The target is a thioredoxin-dependent peroxiredoxin from Bifidobacterium.

Target sequence: MSETNMVRLTKGDMAPNFELESDEYKHYALADFKHQNIVLYFYPKAGSSVCTLEAKQFQDNLERFAKEGYTVIGVSPDDVKELQEFREHNDLGFVLLSDPEYVAHKLYGAAKEHVKDGEKSYETVRSTFVIDGDGKIVFAGYDVDVNGQIDELLEQIK

Starting minibinder sequence: MDNFDLEAALYDAHKRGDERRVVELLAELAENADRQFGGNKDAALRQLQVAEILTDIFLPGAPGEPEILRAIEEIRRQVERQ

Backbone model:
Amino acid sequence: MSETNMVRLTKGDMAPNFELESDEYKHYALADFKHQNIVLYFYPKAGSSVCTLEAKQFQDNLERFAKEGYTVIGVSPDDVKELQEFREHNDLGFVLLSDPEYVAHKLYGAAKEHVKDGEKSYETVRSTFVIDGDGKIVFAGYDVDVNGQIDELLEQIK
Amino acid sequence: MDNFDLEAALYDAHKRGDERRVVELLAELAENADRQFGGNKDAALRQLQVAEILTDIFLPGAPGEPEILRAIEEIRRQVERQ
Repeated sequence: MSETNMVRLTKGDMAPNFELESDEYKHYALADFKHQNIVLYFYPKAGSSVCTLEAKQFQDNLERFAKEGYTVIGVSPDDVKELQEFREHNDLGFVLLSDPEYVAHKLYGAAKEHVKDGEKSYETVRSTFVIDGDGKIVFAGYDVDVNGQIDELLEQIK
Repeated sequence: MDNFDLEAALYDAHKRGDERRVVELLAELAENADRQFGGNKDAALRQLQVAEILTDIFLPGAPGEPEILRAIEEIRRQVERQ
């Protein structure tokens, strides 16, 4: 079984830049959030029960994150149209970015790489990163358990 | 030029189709891993991983790709010996 050679970021690393399209057809670079604190999370499938629960947990707590100066950004391999439906169905009010080619996933190591017959494919690993306004990672969480995640993140960003 | 500026320039060069500039920027990014993170071996190795990922993203199958990958591997061996 091929093991992933994905990067694993840690506190103190510079957050890799990316440019992705949102469900609102706006293009975002990480650099557009310079001087802002960010919670960046990766989830495997918009509309699944666990991903919906996670998104609603972030949504219900946006004011708590904003009080500490944090903007929430979600990234998944779903296409723009799938993310539009996810936002509308769940009344989400934060940035949703489409990464169907796994570009940001690869840069952050938020994926498992599978190699079969010389062909690579990727599976999202549920991950959460906290990035300060200077673009430095202050927390990197891989294989995140959604239970209790919000309170744990808020304790770290105080 | 720090890595944040190099990565931004890389995306701009790629959008323009300036493949020669993409190769130059990737080479500089790889060389910066040792220069900027020397003395912190693990950080240097992670930056080389990022450079390798960016090379695969921007130069898949391009003539410059093997050159950059060889340069990254040489720097990795140098860092690992520190």

Every structure and effect described here rests on a computed model of the interface rather than on measurement.

The first round applies E7→D + R46→N + Q49→M to the starting binder, the initial template, and is predicted to impair binding. In the template, E7 on helix 1 hydrogen-bonds to the backbone of target N17. On helix 3, R46 forms a salt bridge with target D13, and both R46 and Q49 lie against target V7. The variant cannot be placed reliably, but its shorter side chains at 7 and 46 may fail to reach their partners.

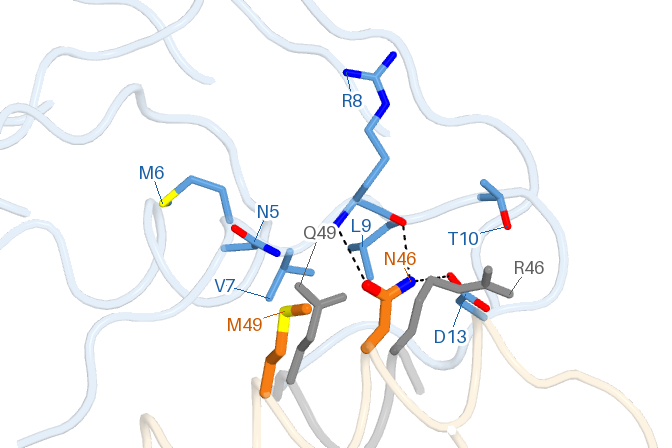
Binder R46→N + Q49→M near target V7 and D13, with old side chains in gray, new ones in orange and target residues in blue. The close-ups each come from a single predicted structure, whose polar contacts are dashed; some don't hold up in repeat predictions, and the text doesn't count them.

Y11→F + V50→L + I53→M is computed to be strongly unfavorable. Binder Y11 on helix 1 originally covers target N17, F18 and E19, while on helix 3, I53 meets target V7, K106 and L107, and V50 grazes that same leucine. Although the substitutions are chemically conservative, no dependable complex results, and their effects cannot be separated.

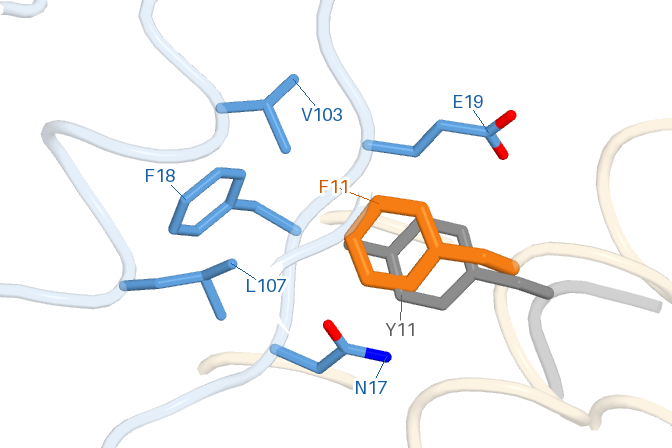
Binder Y11→F beside target N17, F18 and E19.

The combination E7→Y + V50→W + L54→H is predicted to impair binding severely. It replaces the binder's hydrogen-bonding partner for target N17 and both aliphatic residues at 50 and 54, which face target L107. Bulky rings may fit these sites poorly, though the variant's placement is too uncertain to tell.

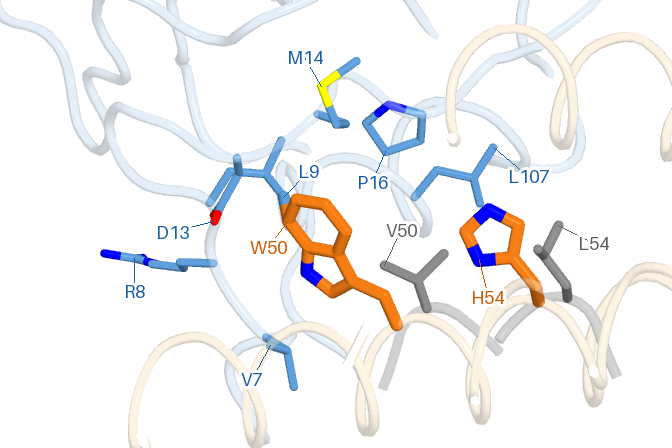
Binder V50→W + L54→H near target V7, P16 and L107.

With E7→D + R46→K + D56→T, the computed effect is unfavorable. Binder D56 has no stable target contact to lose, and the other two substitutions preserve charge. No clear binding geometry emerges, but the result hints that length and shape matter opposite target N17 and D13.

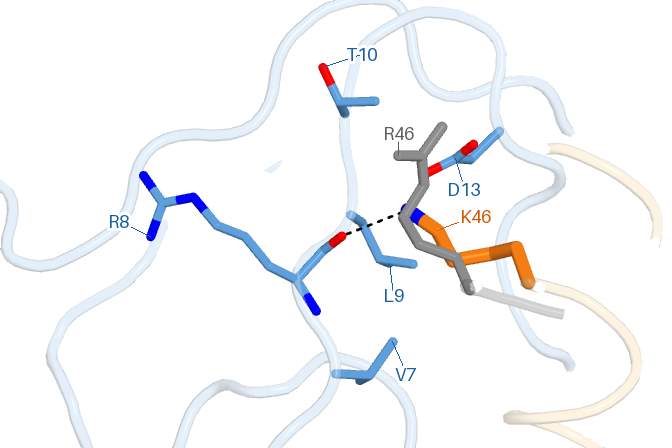
Binder R46→K near target V7 and D13.

The single substitution E7→Q is predicted to improve binding. Glutamine keeps the hydrogen bond to the backbone of target N17 and also settles against target P16. It has the reach of glutamate without the charge, and its amide can both donate and accept hydrogen bonds, which plausibly suits exposed backbone. This variant becomes the template.

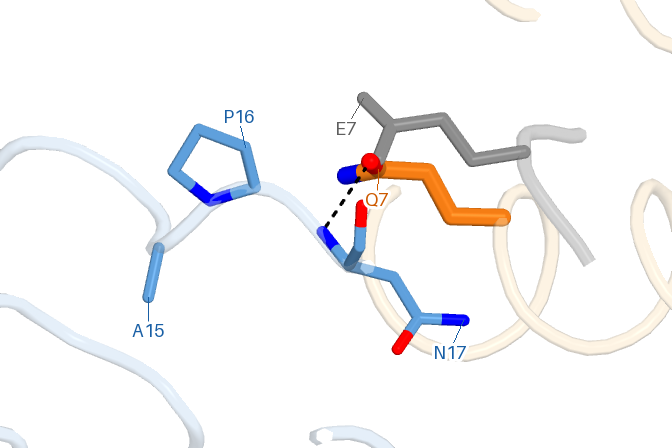
Binder E7→Q alongside target A15, P16 and N17.

Next, N3→L + L54→M + D56→E is computed to be favorable. Binder L3 rests on target M14, which asparagine only brushed, and binder M54 reaches target P16 while retaining L107. Binder position 56 still lacks a stable partner. Elsewhere, binder D2 gains a salt bridge to target K34, and binder Q7 adds contact with target M14 and a hydrogen bond to the A15 backbone. Broader nonpolar coverage may explain the gain, though no substitution is isolated. All three enter the template.

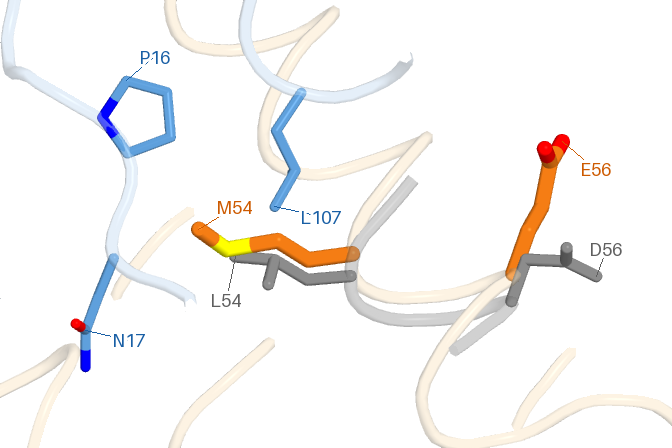
Binder L54→M + D56→E with target P16, N17 and L107.

L3→G + Q47→F is predicted to impair binding. On helix 3, F47 lies against target M14 as glutamine did, but G3 scarcely reaches it. Binder Q7 and L29 also lose touch with that methionine, and the bridge from binder D2 to target K34 disappears. Glycine removes a nonpolar side chain and may loosen the start of helix 1, a plausible but unproven cause.

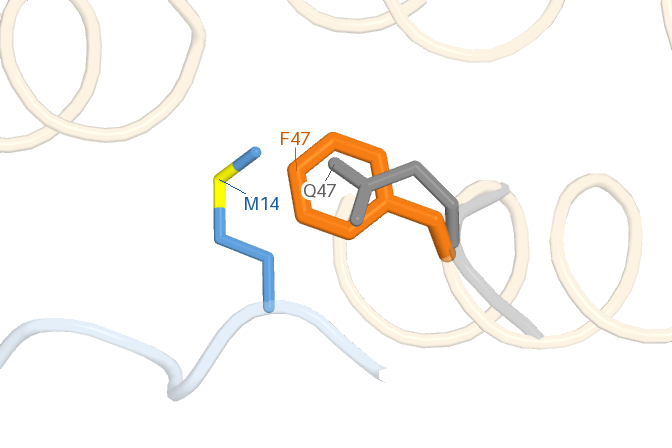
Binder Q47→F next to target M14.

The pair A8→S + V50→E is computed to be highly unfavorable. Template A8 only skims target N17 and A31, whereas binder V50 sits against target P16. Burying a carboxylate in that nonpolar setting would probably be costly, although the variant yields no trustworthy arrangement in which to check this.

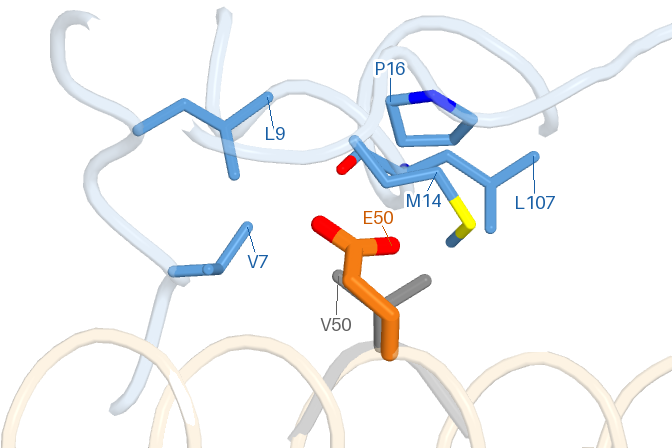
Binder V50→E, overlaid on the template's pose, near target V7, P16 and L107.

On its own, R46→Q is predicted to impair binding greatly. Glutamine still touches target D13, and adds contact with target L9 and a hydrogen bond to the R8 backbone, but the salt bridge is gone. Binder Q7, K15 and L29 lose interactions as well. The new neutral contacts apparently cannot replace the charge pairing with target D13.

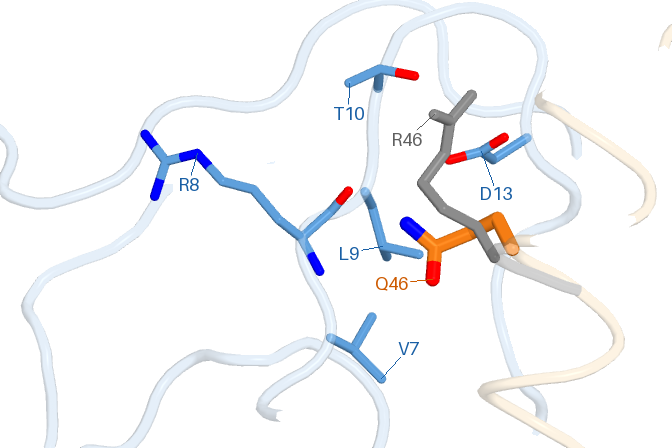
Binder R46→Q among target R8, L9 and D13.

For Y11→Q + R46→L, the computed outcome is strongly unfavorable. Binder Q11 hydrogen-bonds to target E19 but gives up the tyrosine's contacts with target N17 and F18. Binder L46 touches target L9 and D13 without offering a complementary charge. Losing the salt bridge could account for much of the decline, so the cost of removing the ring remains uncertain.

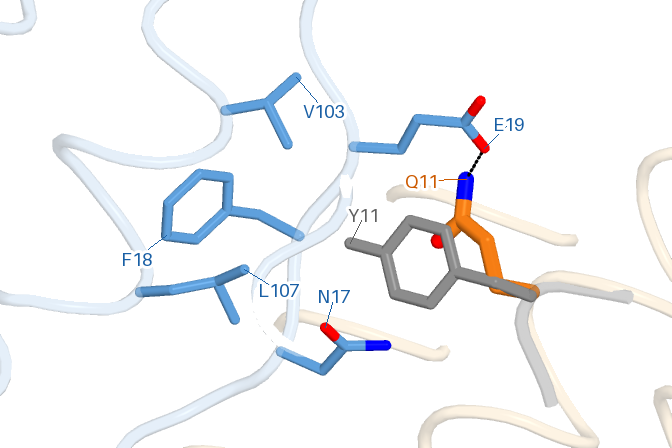
Binder Y11→Q opposite target N17, F18 and E19.

Q7→S is predicted to impair binding. The template's glutamine spans target M14, P16 and N17 and hydrogen-bonds to the backbone of A15 and N17. Serine merely touches target N17, and binder L29 and Q47 also lose contact with target M14. Polarity alone thus seems insufficient without the length to reach the backbone.

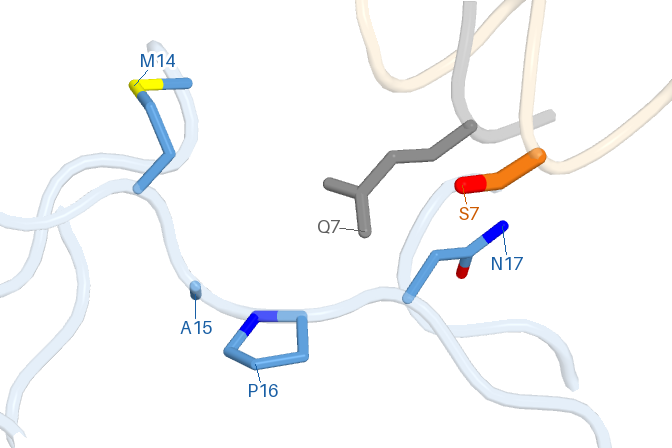
Binder Q7→S along target M14, A15, P16 and N17.

A round combining Q7→Y + R46→N + V50→M is computed to be very unfavorable. Binder Y7 lies along target M14, A15 and P16 but makes none of glutamine's hydrogen bonds. Binder N46 trades the salt bridge for a bond to the backbone of target R8, while binder M50 spreads over target V7, P16 and L107. The added nonpolar contact does not appear to offset the lost polar interactions.

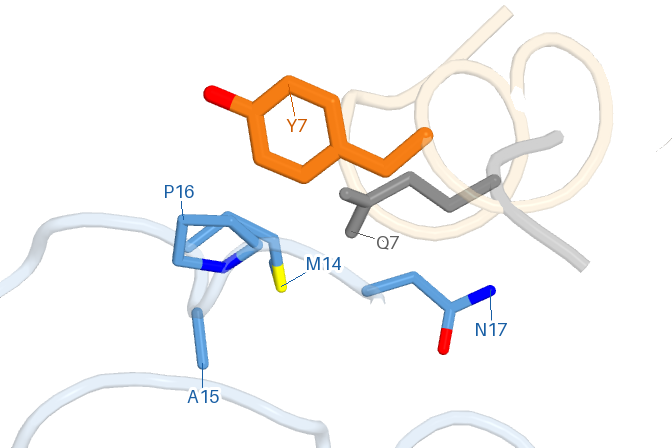
Binder Q7→Y beside target M14, A15, P16 and N17.

F4→W + Q49→V + V50→W is predicted to impair binding substantially. Binder W4 keeps the phenylalanine's contacts with target L30, A31, K34 and G135 and adds D134, and binder W50 extends from target P16 to L107. Binder V49 stays against target V7 but cannot make glutamine's hydrogen bond to the target N5 backbone. Binder Y11 meanwhile moves its backbone bond from target N17 to E19. The large rings may shift the fit, but the contacts single out no cause.

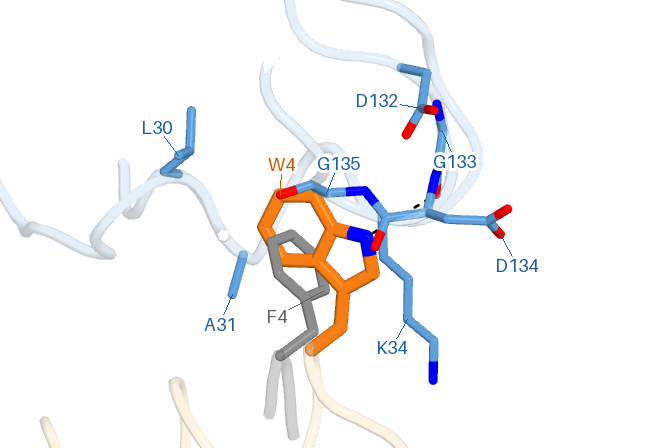
Binder F4→W near target L30, A31, K34, D134 and G135.

The set L3→V + Q47→R + V50→I is computed to be unfavorable. Binder V3 hardly reaches target M14, R47 has no stable partner, and Q7 also leaves the methionine. Binder I50 only brushes its surroundings, including target P16, on which valine rested. Poorer coverage of target M14 and P16 is a reasonable explanation.

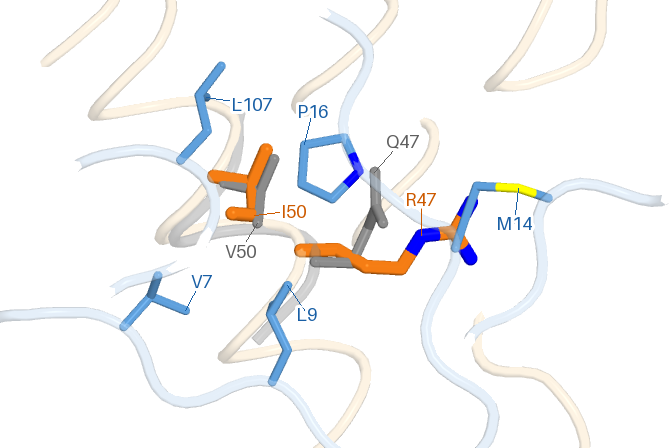
Binder Q47→R + V50→I around target M14, P16 and L107.

V23→L + Q47→F is predicted to improve binding greatly. Binder F47 takes over glutamine's contact with target M14, and aromatic rings generally pair well with methionine. Position 23, on binder helix 2, has no stable target contact before or after, so any effect is probably through the binder's own fold. Binder F4 gains target D134, and binder Y11 gains target L107 while moving its backbone bond from target N17 to E19. Because Q47→F also appeared in an unfavorable pair with L3→G, its value may depend on context, and neither substitution can take sole credit. Both pass into the template.

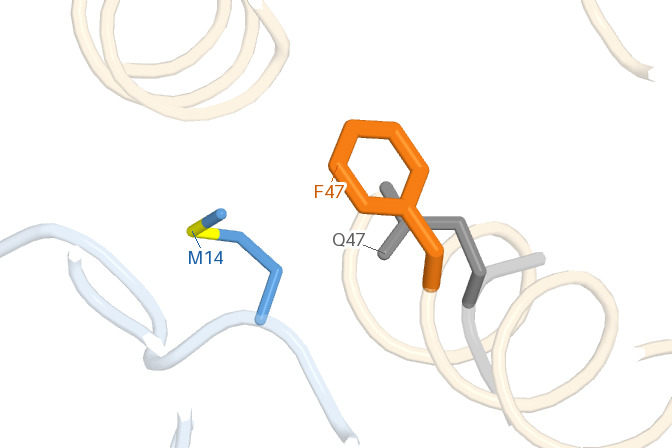
Binder Q47→F facing target M14.

Made alone, V50→L is computed to be unfavorable. Leucine retains valine's contacts with target V7 and P16 and adds L107, so the contacts themselves do not explain the decline. A tight space is one inference, consistent with the poor showing of every variant carrying a larger residue here.

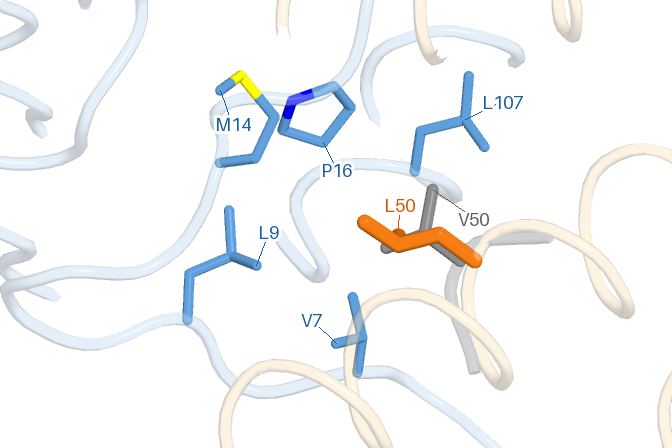
Binder V50→L amid target V7, P16 and L107.

R46→P + E52→P is predicted to impair binding severely. Binder E52 has no stable target contact, but replacing R46 removes the side chain that engages target V7 and D13. Prolines also interrupt helical hydrogen bonding and probably distort helix 3. No reliable complex is obtained.

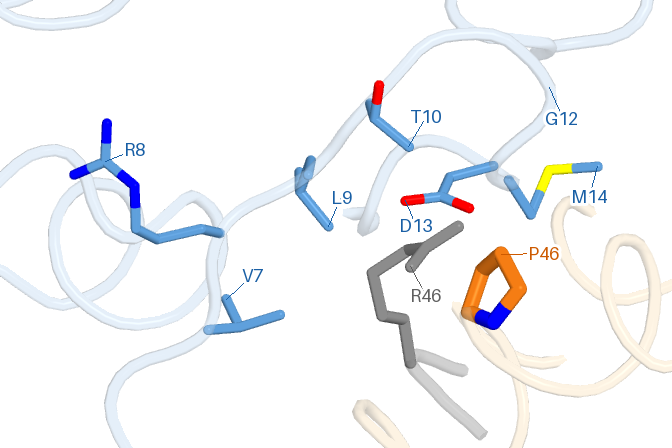
Binder R46→P, superimposed on the template's pose, near target V7 and D13.

The best design overall carries N3→L + E7→Q + V23→L + Q47→F + L54→M + D56→E and is predicted to bind far better than the starting minibinder.

Its sequence is: MDLFDLQAALYDAHKRGDERRVLELLAELAENADRQFGGNKDAALRFLQVAEIMTEIFLPGAPGEPEILRAIEEIRRQVERQ

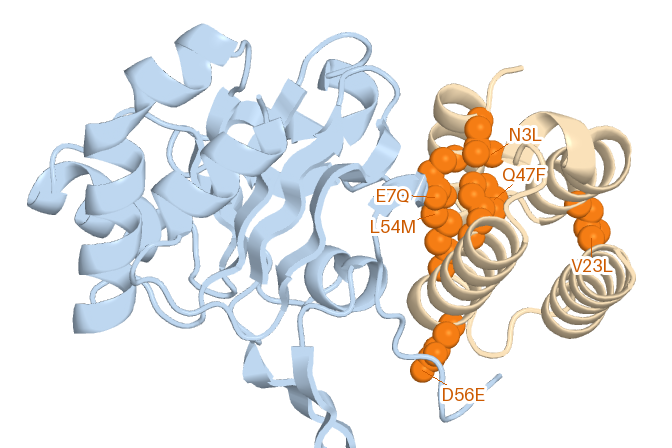
The final complex, with the target in pale blue, the binder in pale orange and side chains that differ from the start as orange spheres.

Taken together, the predictions favor a binder whose helices 1 and 3 cover target M14 and P16 with uncharged side chains, here L3, Q7, F47 and V50. Single substitutions give the clearest support for glutamine at binder position 7, a compact valine at 50, and arginine at 46 to pair with target D13. The backbone hydrogen bonds of Q7 are not evident in the final model, so its shape and neutrality may matter as much as its bonding.

Less directly tested are the binder's aromatic F4, against the target patch around A31 and K34, its Y11, across target N17 to E19, and its nonpolar I53, I57 and F58, along the target helix bearing V103, K106 and L107. Modelled salt bridges link binder D2 and D5 to target K34, binder K15 to target E19, and binder E56 to target K120. The predictions disfavor removing the arginine at binder position 46, shortening 7 or enlarging 50 and, on the evidence of combined substitutions only, trimming 3, replacing the tyrosine at 11, placing a charge at 50 or putting proline into helix 3.